# A nanobody against a PadR family transcriptional regulator

The target was a PadR family transcriptional regulator from Emticicia: MKKTILGELEELVLLVVAASSESVYGVPVMEQLQELTGRDFTIGAVHTTLYRLEEKGFLVSTVGGATPERGGRRKRLFALTASGGQALLEVQQMRSQLWQTIPQSKLSSLGLSTNLL

The starting nanobody, numbered sequentially rather than by an antibody scheme, was: QVQLQESGGGLVQAGGSLRLSCAASGSISSFFFVGWYRQAPGKLRELVAAISRGGTTVYADSVKGRFTISRDNAKNTVYLQMNSLKAEDTAVYYCNAFRLRGGSFYQYWGQGTQVTVSS

Predicted complex (target, then binder):
């Protein structure tokens, strides 16, 4: 069975797009990533990642209307595809299964609470 | 603290239908995925269906065309309509949700509802 391959930035970008209620362009994605992780990202890296995710079929994009934040230029809006959603959920399922292999007594001794059980 | 409560499980004959409901304590619009997993005896828990905040649906191949996920944000409820049920659909069905809040990722599970399909 072929495993879905997502790089770390790809997963983070895909999660931010999935967390949005509508289609999004690169600047809000970059801003949300920075807020969530406390790390700096460049708009160039975010755009490269968005296009790579679209190439993989995990996102789909359309050209939307101009906004003042972009100096009146049209923006490309990205939305999650079913394949992209499946990729995220497969990764989360794998992580959940790995977490379930950690003995509950060990988690408690480390001071960790878990909703996995 | 978010709680998920499943309902609608039960015993049904093969070819029949059931509708599962998952009610959330709080707004389901705050979750970026809500969905259903199932676990049959001796098997790992597997994805059945999910719906994103933006309305994108995901289905396991084994249920495509038979199951439909939908949501009603006003009722804070996600539904799984299960048609043309087969014996292999027998499992405990769990509601599951993901939320991003305050920079943290949260996952929630319901207690599960039994679905039994008899031949």
């Amino acid at each position: 069975m072929k495993k879905t391959i997502l790089g770390e930035l790809e997963e983070l970008v895909l999660l931010v797009v999935a967390a949005s209620s509508e289609s999004v362009y690169g600047v809000p994605v970059m801003e949300q990533l920075q807020e969530l992780t406390g790390r700096d990202f460049t708009i160039g890296a975010v755009h490269t990642t968005l296009y790579r995710l679209e190439e993989k079929g995990f996102l789909v994009s359309t050209v939307g209307g101009a906004t003042p934040e972009r100096g009146g230029r049209r923006k490309r809006l990205f939305a999650l595809t079913a394949s992209g959603g499946q990729a995220l959920l497969e990764v989360q399922q794998m992580r959940s299964q790995l977490w379930q292999t950690i003995p509950q007594s060990k988690l408690s001794s480390l001071g960790l609470s878990t909703n996995l059980l | 603290q978010v709680q998920l409560q499943e309902s609608g499980g039960g015993l049904v004959q093969a070819g029949g239908s059931l509708r599962l409901s998952c009610a959330a304590s709080g707004s389901i619009s705050s979750f970026f995925f809500v969905g259903w997993y199932r676990q049959a005896p001796g098997k790992l828990r597997e994805l059945v269906a999910a719906i994103s905040r933006g309305g994108t649906t995901v289905y396991a191949d084994s249920v495509k065309g038979r199951f439909t996920i939908s949501r009603d944000n006003a009722k804070n409820t996600v539904y799984l309509q299960m048609n043309s049920l087969k014996a292999e659909d027998t499992a405990v069905y769990y509601c599951n949700a993901f939320r991003l809040r305050g920079g943290s990722f949260y996952q929630y599970w319901g207690q599960g509802t039994q679905v039994t399909v008899s031949s």

All structures and outcomes here were computed predictions, with no laboratory measurement behind them.

## Position 98 and the loops near target Ala19

Trial 1 introduced Gly54Arg + Phe98Ile, and the prediction was weaker binding than in the starting design, the first reference. In CDR2, Gly54 had grazed target Ser20 and Ser21, while Phe98 in CDR3 had rested against target Leu89 and Gln92. The variant could not be placed reliably, so either crowding by arginine or loss of the ring might have been responsible.

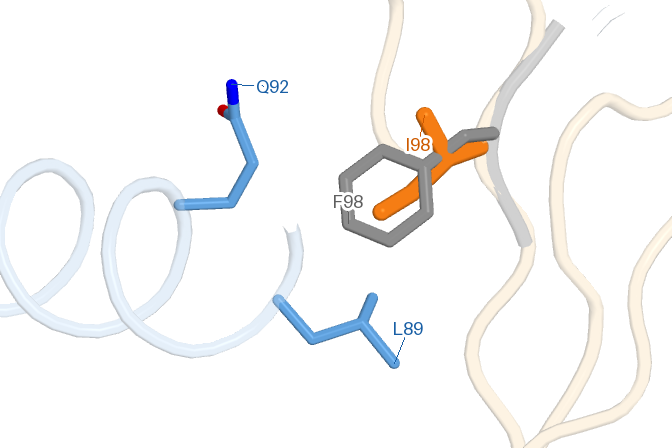
Phe98Ile is overlaid on the earlier pose near target Leu89 and Gln92, with the old side chain gray, the new one orange and target residues blue. Dashes in these pictures mark polar contacts in a single prediction; the text counts only contacts that most of the models share.

In trial 2, predicted binding after Arg53Trp + Phe98Leu was reduced. Arg53 in CDR2 had hydrogen-bonded to the backbone of target Ala19 and lain against Ala19 and Ser21. No dependable complex emerged. Tryptophan lacks arginine's flexible reach, and leucine again removed the ring at 98, but their effects could not be separated.

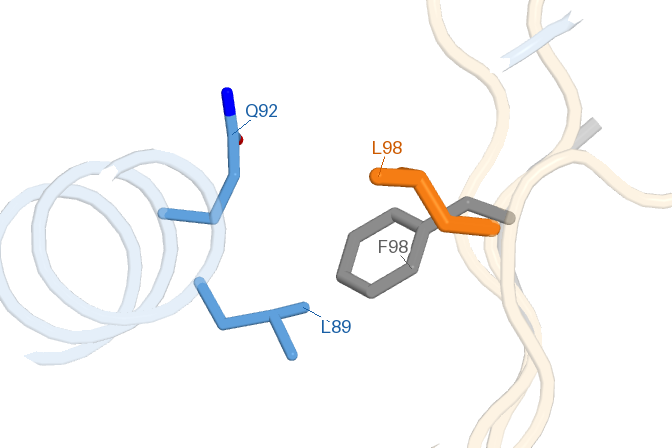
Phe98Leu is overlaid on the earlier pose beside target Leu89 and Gln92.

The calculation for trial 3 placed Phe32Ile + Phe98Tyr above the reference, and both mutations were carried forward. In CDR1, Ile32 kept contact with target Ala18 and Ala19 but gave up Leu15. Tyr98 still met target Leu89 and Gln92, and the binder's Phe33 gained target Leu88. A smaller residue at 32 may have let CDR1 settle more closely, though neither mutation was tested alone.

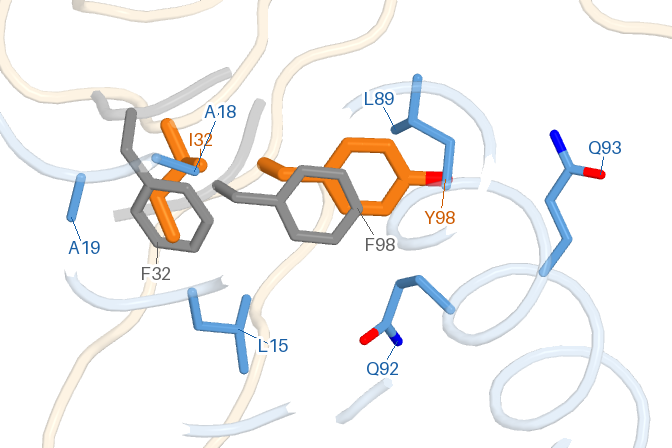
Phe32Ile and Phe98Tyr are shown with target Leu15, Ala18, Ala19, Leu89, Gln92 and Gln93.

Trial 4 modelled Ser52Arg, which appeared to impair binding severely. Ser52 in CDR2 had only brushed target Leu80, and the variant had no trustworthy pose. A long, charged side chain probably could not fit beside this nonpolar surface: a residue with little contact need not have room to grow.

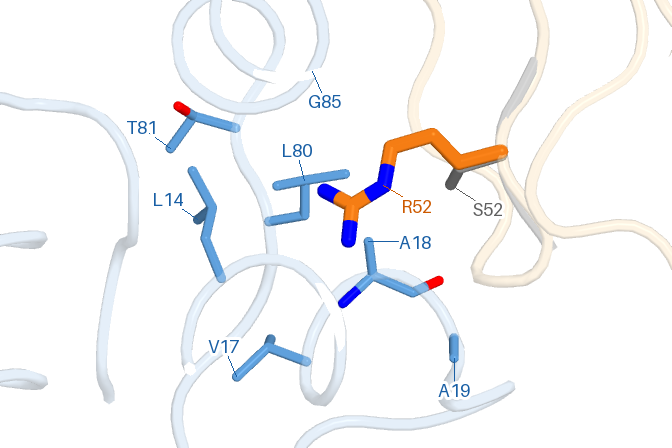
Ser52Arg is overlaid on the earlier pose near target Ala18, Ala19, Leu80 and Thr81.

## CDR3 near target Gln92 and Ser96

In trial 5, Ile32Arg + Phe33Trp + Phe105Tyr + Tyr106Trp was predicted to make a much poorer binder. Ile32 had covered target Ala18 and Ala19, and Phe33 had nestled among target Leu80, Gly85, Leu88 and Leu89. In CDR3, Phe105 had met target Gln92, and Tyr106 target Leu116. The pose became uncertain. Adding charge and bulk to CDR1's nonpolar contacts was a plausible cause, but so were the CDR3 changes.

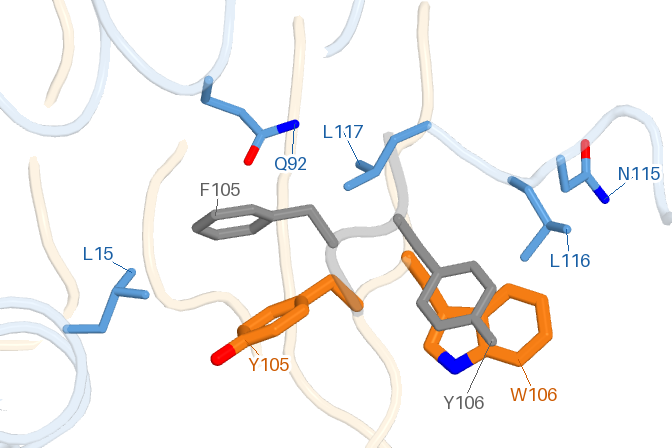
Phe105Tyr and Tyr106Trp are overlaid on the earlier pose near target Leu15, Gln92 and Leu116.

The computed affinity of trial 6, Ala50Leu + Ser104Val + Phe105Ser + Tyr106Asp, came out far behind the reference. Ala50 in CDR2 had just reached target Leu89, and Ser104 in CDR3 had lacked a steady partner. Small polar residues replaced the rings that had met target Gln92 and Leu116, probably sacrificing packing. Without a reliable complex, no single mutation could be blamed.

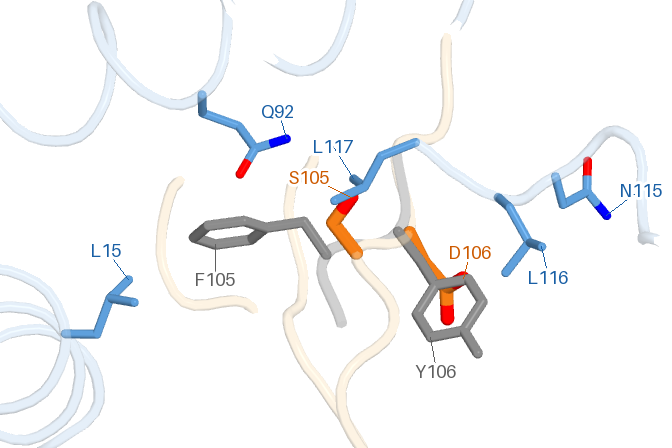
Phe105Ser and Tyr106Asp are overlaid on the earlier pose near target Leu15, Gln92 and Leu116.

For Gln107Asn in trial 7, the prediction was stronger binding, and this variant became the reference. Gln107 in CDR3 had hydrogen-bonded to target Ser96, whereas the shorter Asn107 made no lasting contact. The contacts did not explain the gain, although an exposed hydrogen bond is often worth little because water competes for both partners.

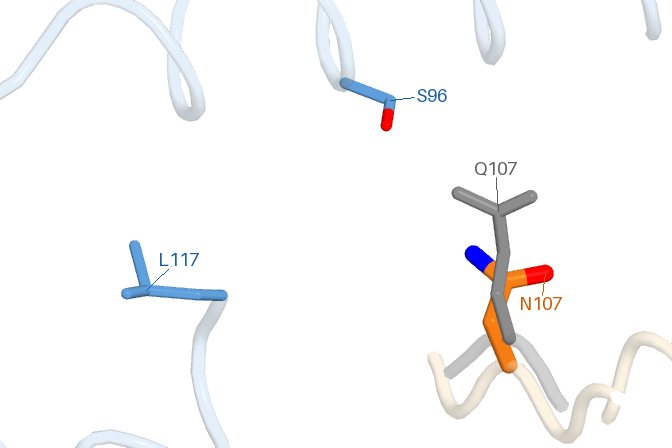
Gln107Asn is shown with target Ser96 and Leu117.

## The surface from target Leu80 to Leu89

In trial 8, predicted binding after Gly54His + Thr56Val + Val58Trp + Phe105Tyr was greatly reduced. In CDR2, Val56 lacked threonine's hydroxyl and lost the hydrogen bond to the backbone of target Leu80, along with packing on Leu80 and Thr81. Trp58 retained target Gln86 and Leu89 but lost Ala82 and Gly85. Tyr105 only skimmed target Gln92, and Phe33 left target Leu80.

New contacts did form, including a hydrogen bond from His54 to the backbone of target Ser20, and the framework's Arg45 switched its backbone hydrogen bond from target Gln93 to Gln100. Together these changes suggested a binder shifted away from its close fit around target Leu80.

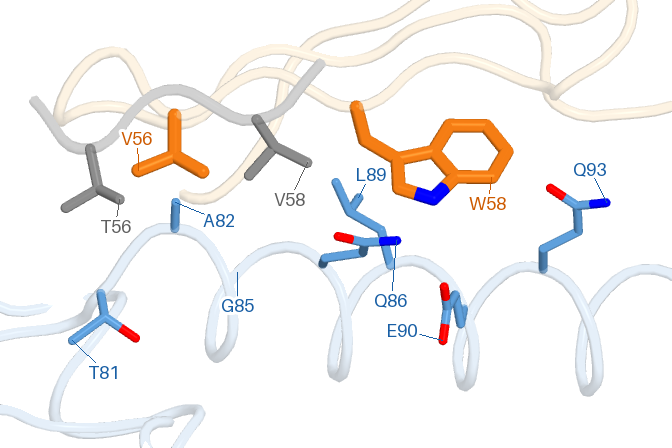
Val58Trp and Thr56Val are shown with target Thr81, Ala82, Gly85, Gln86 and Leu89.

The calculation for trial 9 put Phe33Tyr far below the reference. One added hydroxyl in CDR1 was enough to leave the pose unresolved. Phe33 had occupied a nonpolar site formed by target Leu80, Gly85, Leu88 and Leu89, which probably offered that hydroxyl neither space nor a hydrogen-bond partner.

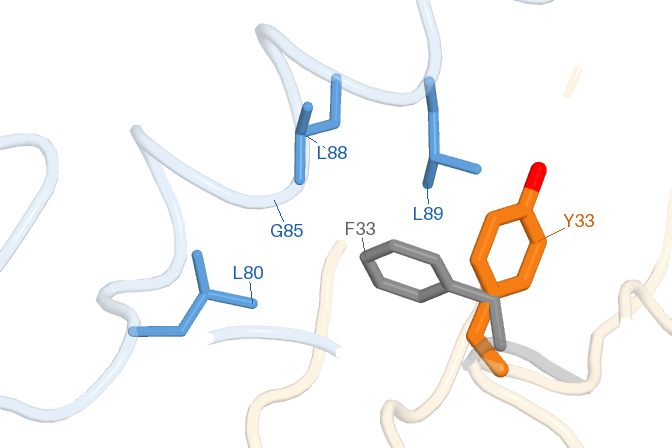
Phe33Tyr is overlaid on the earlier pose among target Leu80, Gly85, Leu88 and Leu89.

Trial 10 modelled Thr57Ser + Tyr98Phe, which appeared to weaken binding sharply. Thr57 in CDR2 had made glancing contact with target Ala82, and Tyr98 had leaned on target Leu89. No convincing pose was found, and the old contacts did not account for so large an effect from two conservative mutations.

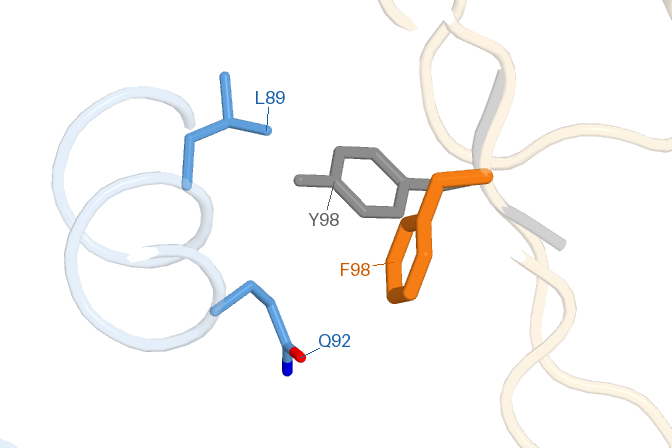
Tyr98Phe is overlaid on the earlier pose beside target Leu89 and Gln92.

## CDR3 near target Leu15 and Leu36, and its neighbours

In trial 11, Thr57Ser + Tyr98Phe + Gly103Leu + Asn107Pro was predicted to make a better binder, and all four mutations entered the reference. Gly103 in CDR3 had scarcely reached target Leu36, but Leu103 packed against target Leu12, Leu15, Leu36 and Thr37. The binder's Ile32 and Leu100 also gained target Leu15. Phe98 met target Leu89 and Gln92, Ser57 still grazed target Ala82, and Pro107 had no steady partner.

The first two mutations had fared badly in trial 10, so the additions at 103 and 107 together made the difference. Leucine probably buried a largely nonpolar patch, while proline may have stiffened the loop.

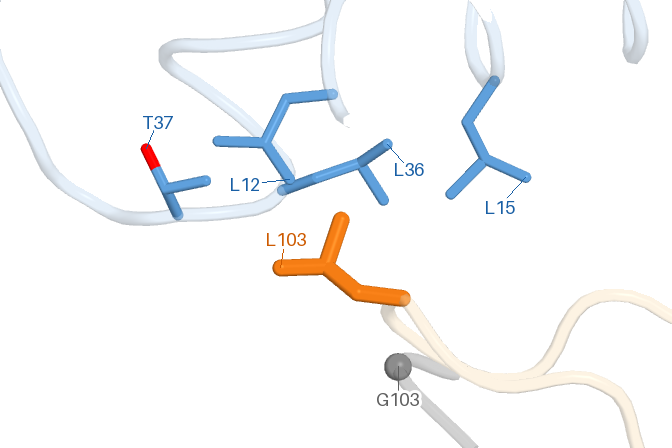
Gly103Leu is shown with target Leu12, Leu15, Leu36 and Thr37, with the old binder overlaid on the new pose.

The computed affinity of trial 12, Phe33Tyr + Phe105Met, fell far behind the reference. Tyr33 kept target Leu80 and Leu89 but lost Gly85 and Leu88. Met105 preserved the packing on target Leu15 and Gln92 and added a backbone hydrogen bond to Gln92. Elsewhere, Ile32 lost target Leu15, and Gly54 lost a backbone hydrogen bond with target Ser20. Given trial 9, tyrosine was the likelier cause.

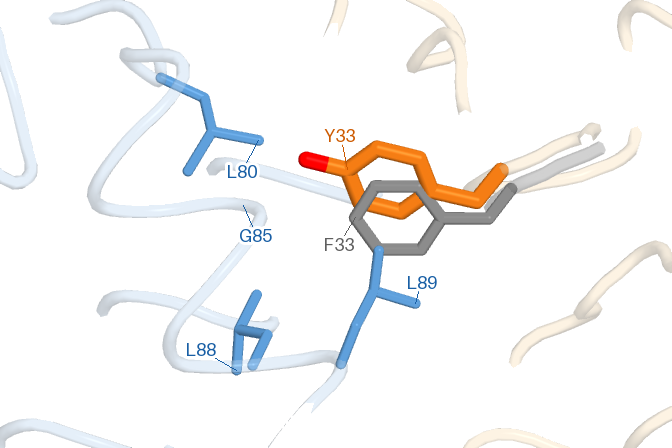
Phe33Tyr is shown with target Leu80, Gly85, Leu88 and Leu89.

For Leu103Gly + Phe105Ile in trial 13, the prediction was weaker binding. Gly103 formed a backbone hydrogen bond with target Leu36 but gave up leucine's packing, whereas Ile105 still met target Leu15 and Gln92. Ile32 and Leu100 lost target Leu15, and Gly54 lost its bond to target Ser20, although Leu100 picked up target Leu36 and Tyr106 target Leu116. This supported a role for Leu103 without isolating it.

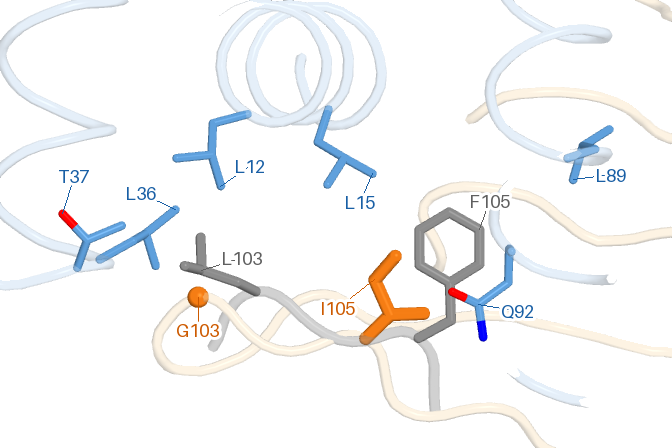
Phe105Ile and Leu103Gly are shown with target Leu12, Leu15, Leu36, Thr37, Leu89 and Gln92.

## The CDR2 and CDR3 sides of the interface

In trial 14, predicted binding after Arg53Ala + Ser57Ala + Gly102Asp + Pro107Asp dropped steeply. Ala53 still touched target Ala19 but lost arginine's hydrogen bond and its reach to target Ser20 and Ser21. Ala57 grazed target Ala82 as before. In CDR3, Asp102 lost glycine's faint contact with target Leu36, and Asp107 brushed target Gln92 and Ser96. Leu100 left target Leu15, Leu103 left target Leu12, and Arg45 lost its bond to target Gln93, suggesting loosening in several places.

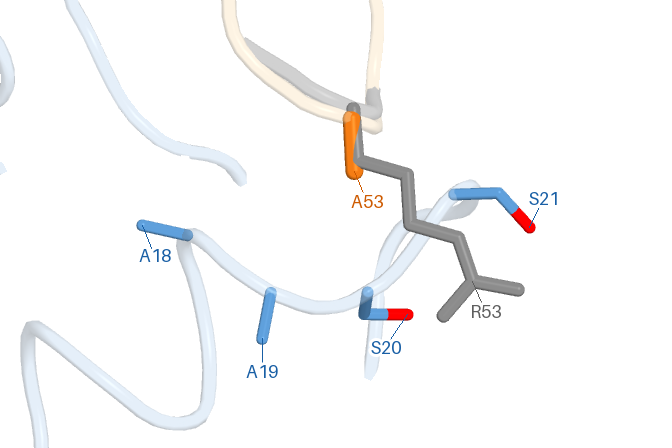
Arg53Ala is shown with target Ala18, Ala19, Ser20 and Ser21.

The calculation for trial 15 ranked Pro107Glu far below the reference. Glu107 gained a hydrogen bond to target Ser96, yet Ile32 and Leu100 lost target Leu15, and Leu103 lost target Leu12. Position 107 therefore seemed to act through the conformation of CDR3, with either the loss of proline or the added charge disturbing packing elsewhere. As in trial 7, the design bonded to target Ser96 fared worse.

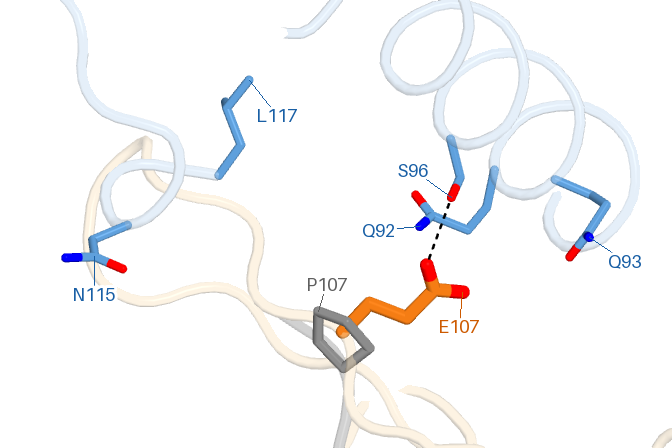
Pro107Glu is shown with target Gln92, Gln93, Ser96, Asn115 and Leu117.

Trial 16 modelled Gly54Arg + Leu103Phe, which appeared to impair binding heavily. Gly54 had bonded backbone to backbone with target Ser20, and Leu103 had fitted among target Leu12, Leu15, Leu36 and Thr37. The variant could not be positioned with confidence. Arginine may have distorted CDR2, or the rigid ring may have fitted less well than leucine.

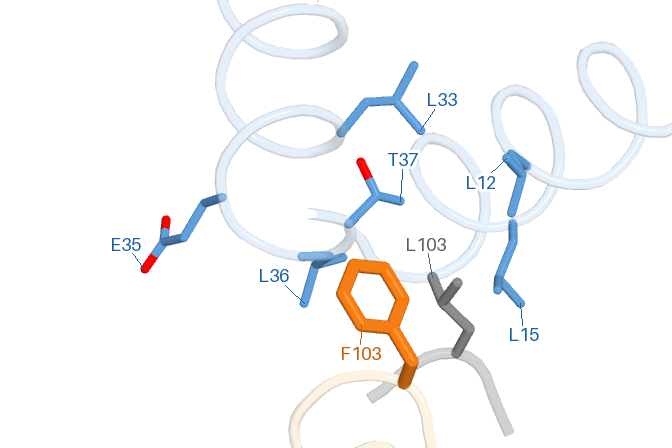
Leu103Phe is overlaid on the earlier pose near target Leu12, Leu15, Leu36 and Thr37.

In trial 17, Ile32Phe + Val58Tyr + Phe98Tyr + Leu103Lys was predicted to make a far poorer binder. Ile32 had covered target Leu15, Ala18 and Ala19, Val58 had lain against target Ala82, Gly85 and Gln86, and Phe98 had met target Leu89 and Gln92. No reliable pose remained. Phe32 and Tyr98 had each been accommodated earlier, so suspicion fell on the bulk at 58 and on lysine's charge among the target leucines.

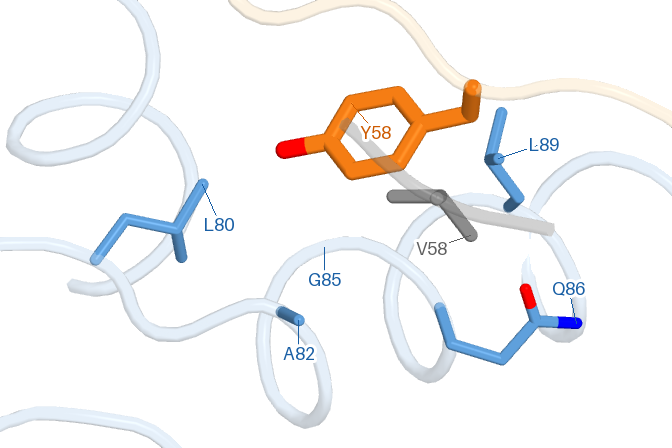
Val58Tyr is shown with target Leu80, Ala82, Gly85, Gln86 and Leu89.

## The whole interface

The best design came from trial 11 and differed from the start by Phe32Ile + Thr57Ser + Gly103Leu + Gln107Pro. It was predicted to bind far better than the starting nanobody, with a confidently modelled interface.

Its sequence was: QVQLQESGGGLVQAGGSLRLSCAASGSISSFIFVGWYRQAPGKLRELVAAISRGGTSVYADSVKGRFTISRDNAKNTVYLQMNSLKAEDTAVYYCNAFRLRGLSFYPYWGQGTQVTVSS

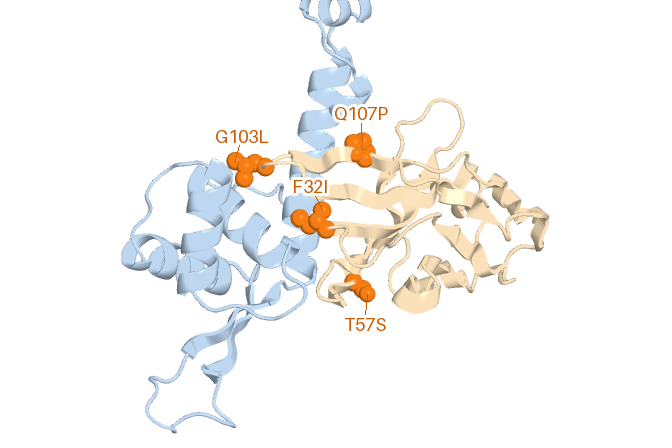
The final complex is shown with the target pale blue, the binder pale orange and side chains that differ from the start as orange spheres.

The predictions favored close nonpolar packing on two mostly helical patches. Around target Leu80 to Gln92, they favored phenylalanine at binder position 33, an aromatic ring at 98 and a compact valine at 58, with framework Leu47 against target Leu89. Around target Leu12 to Ala19, Leu36 and Thr37, they favored aliphatic Ile32, Leu100 and Leu103, with Phe105 bridging target Leu15 and Gln92. Polar anchors came from Arg53, Gly54 and Thr56, bonded to the target backbone at Ala19, Ser20 and Leu80, respectively. Proline was preferred at 107 despite making no steady contact.

The clearest things to avoid, each tested alone, were tyrosine at 33, arginine at 52 and glutamate at 107. Combined mutations also cautioned against bulk at 54 and 58, charge at 32 and 103, and removing the hydrogen-bonding side chains at 53 and 56. Overall, the predictions favored preserving the nonpolar fit over gaining a hydrogen bond at its edge.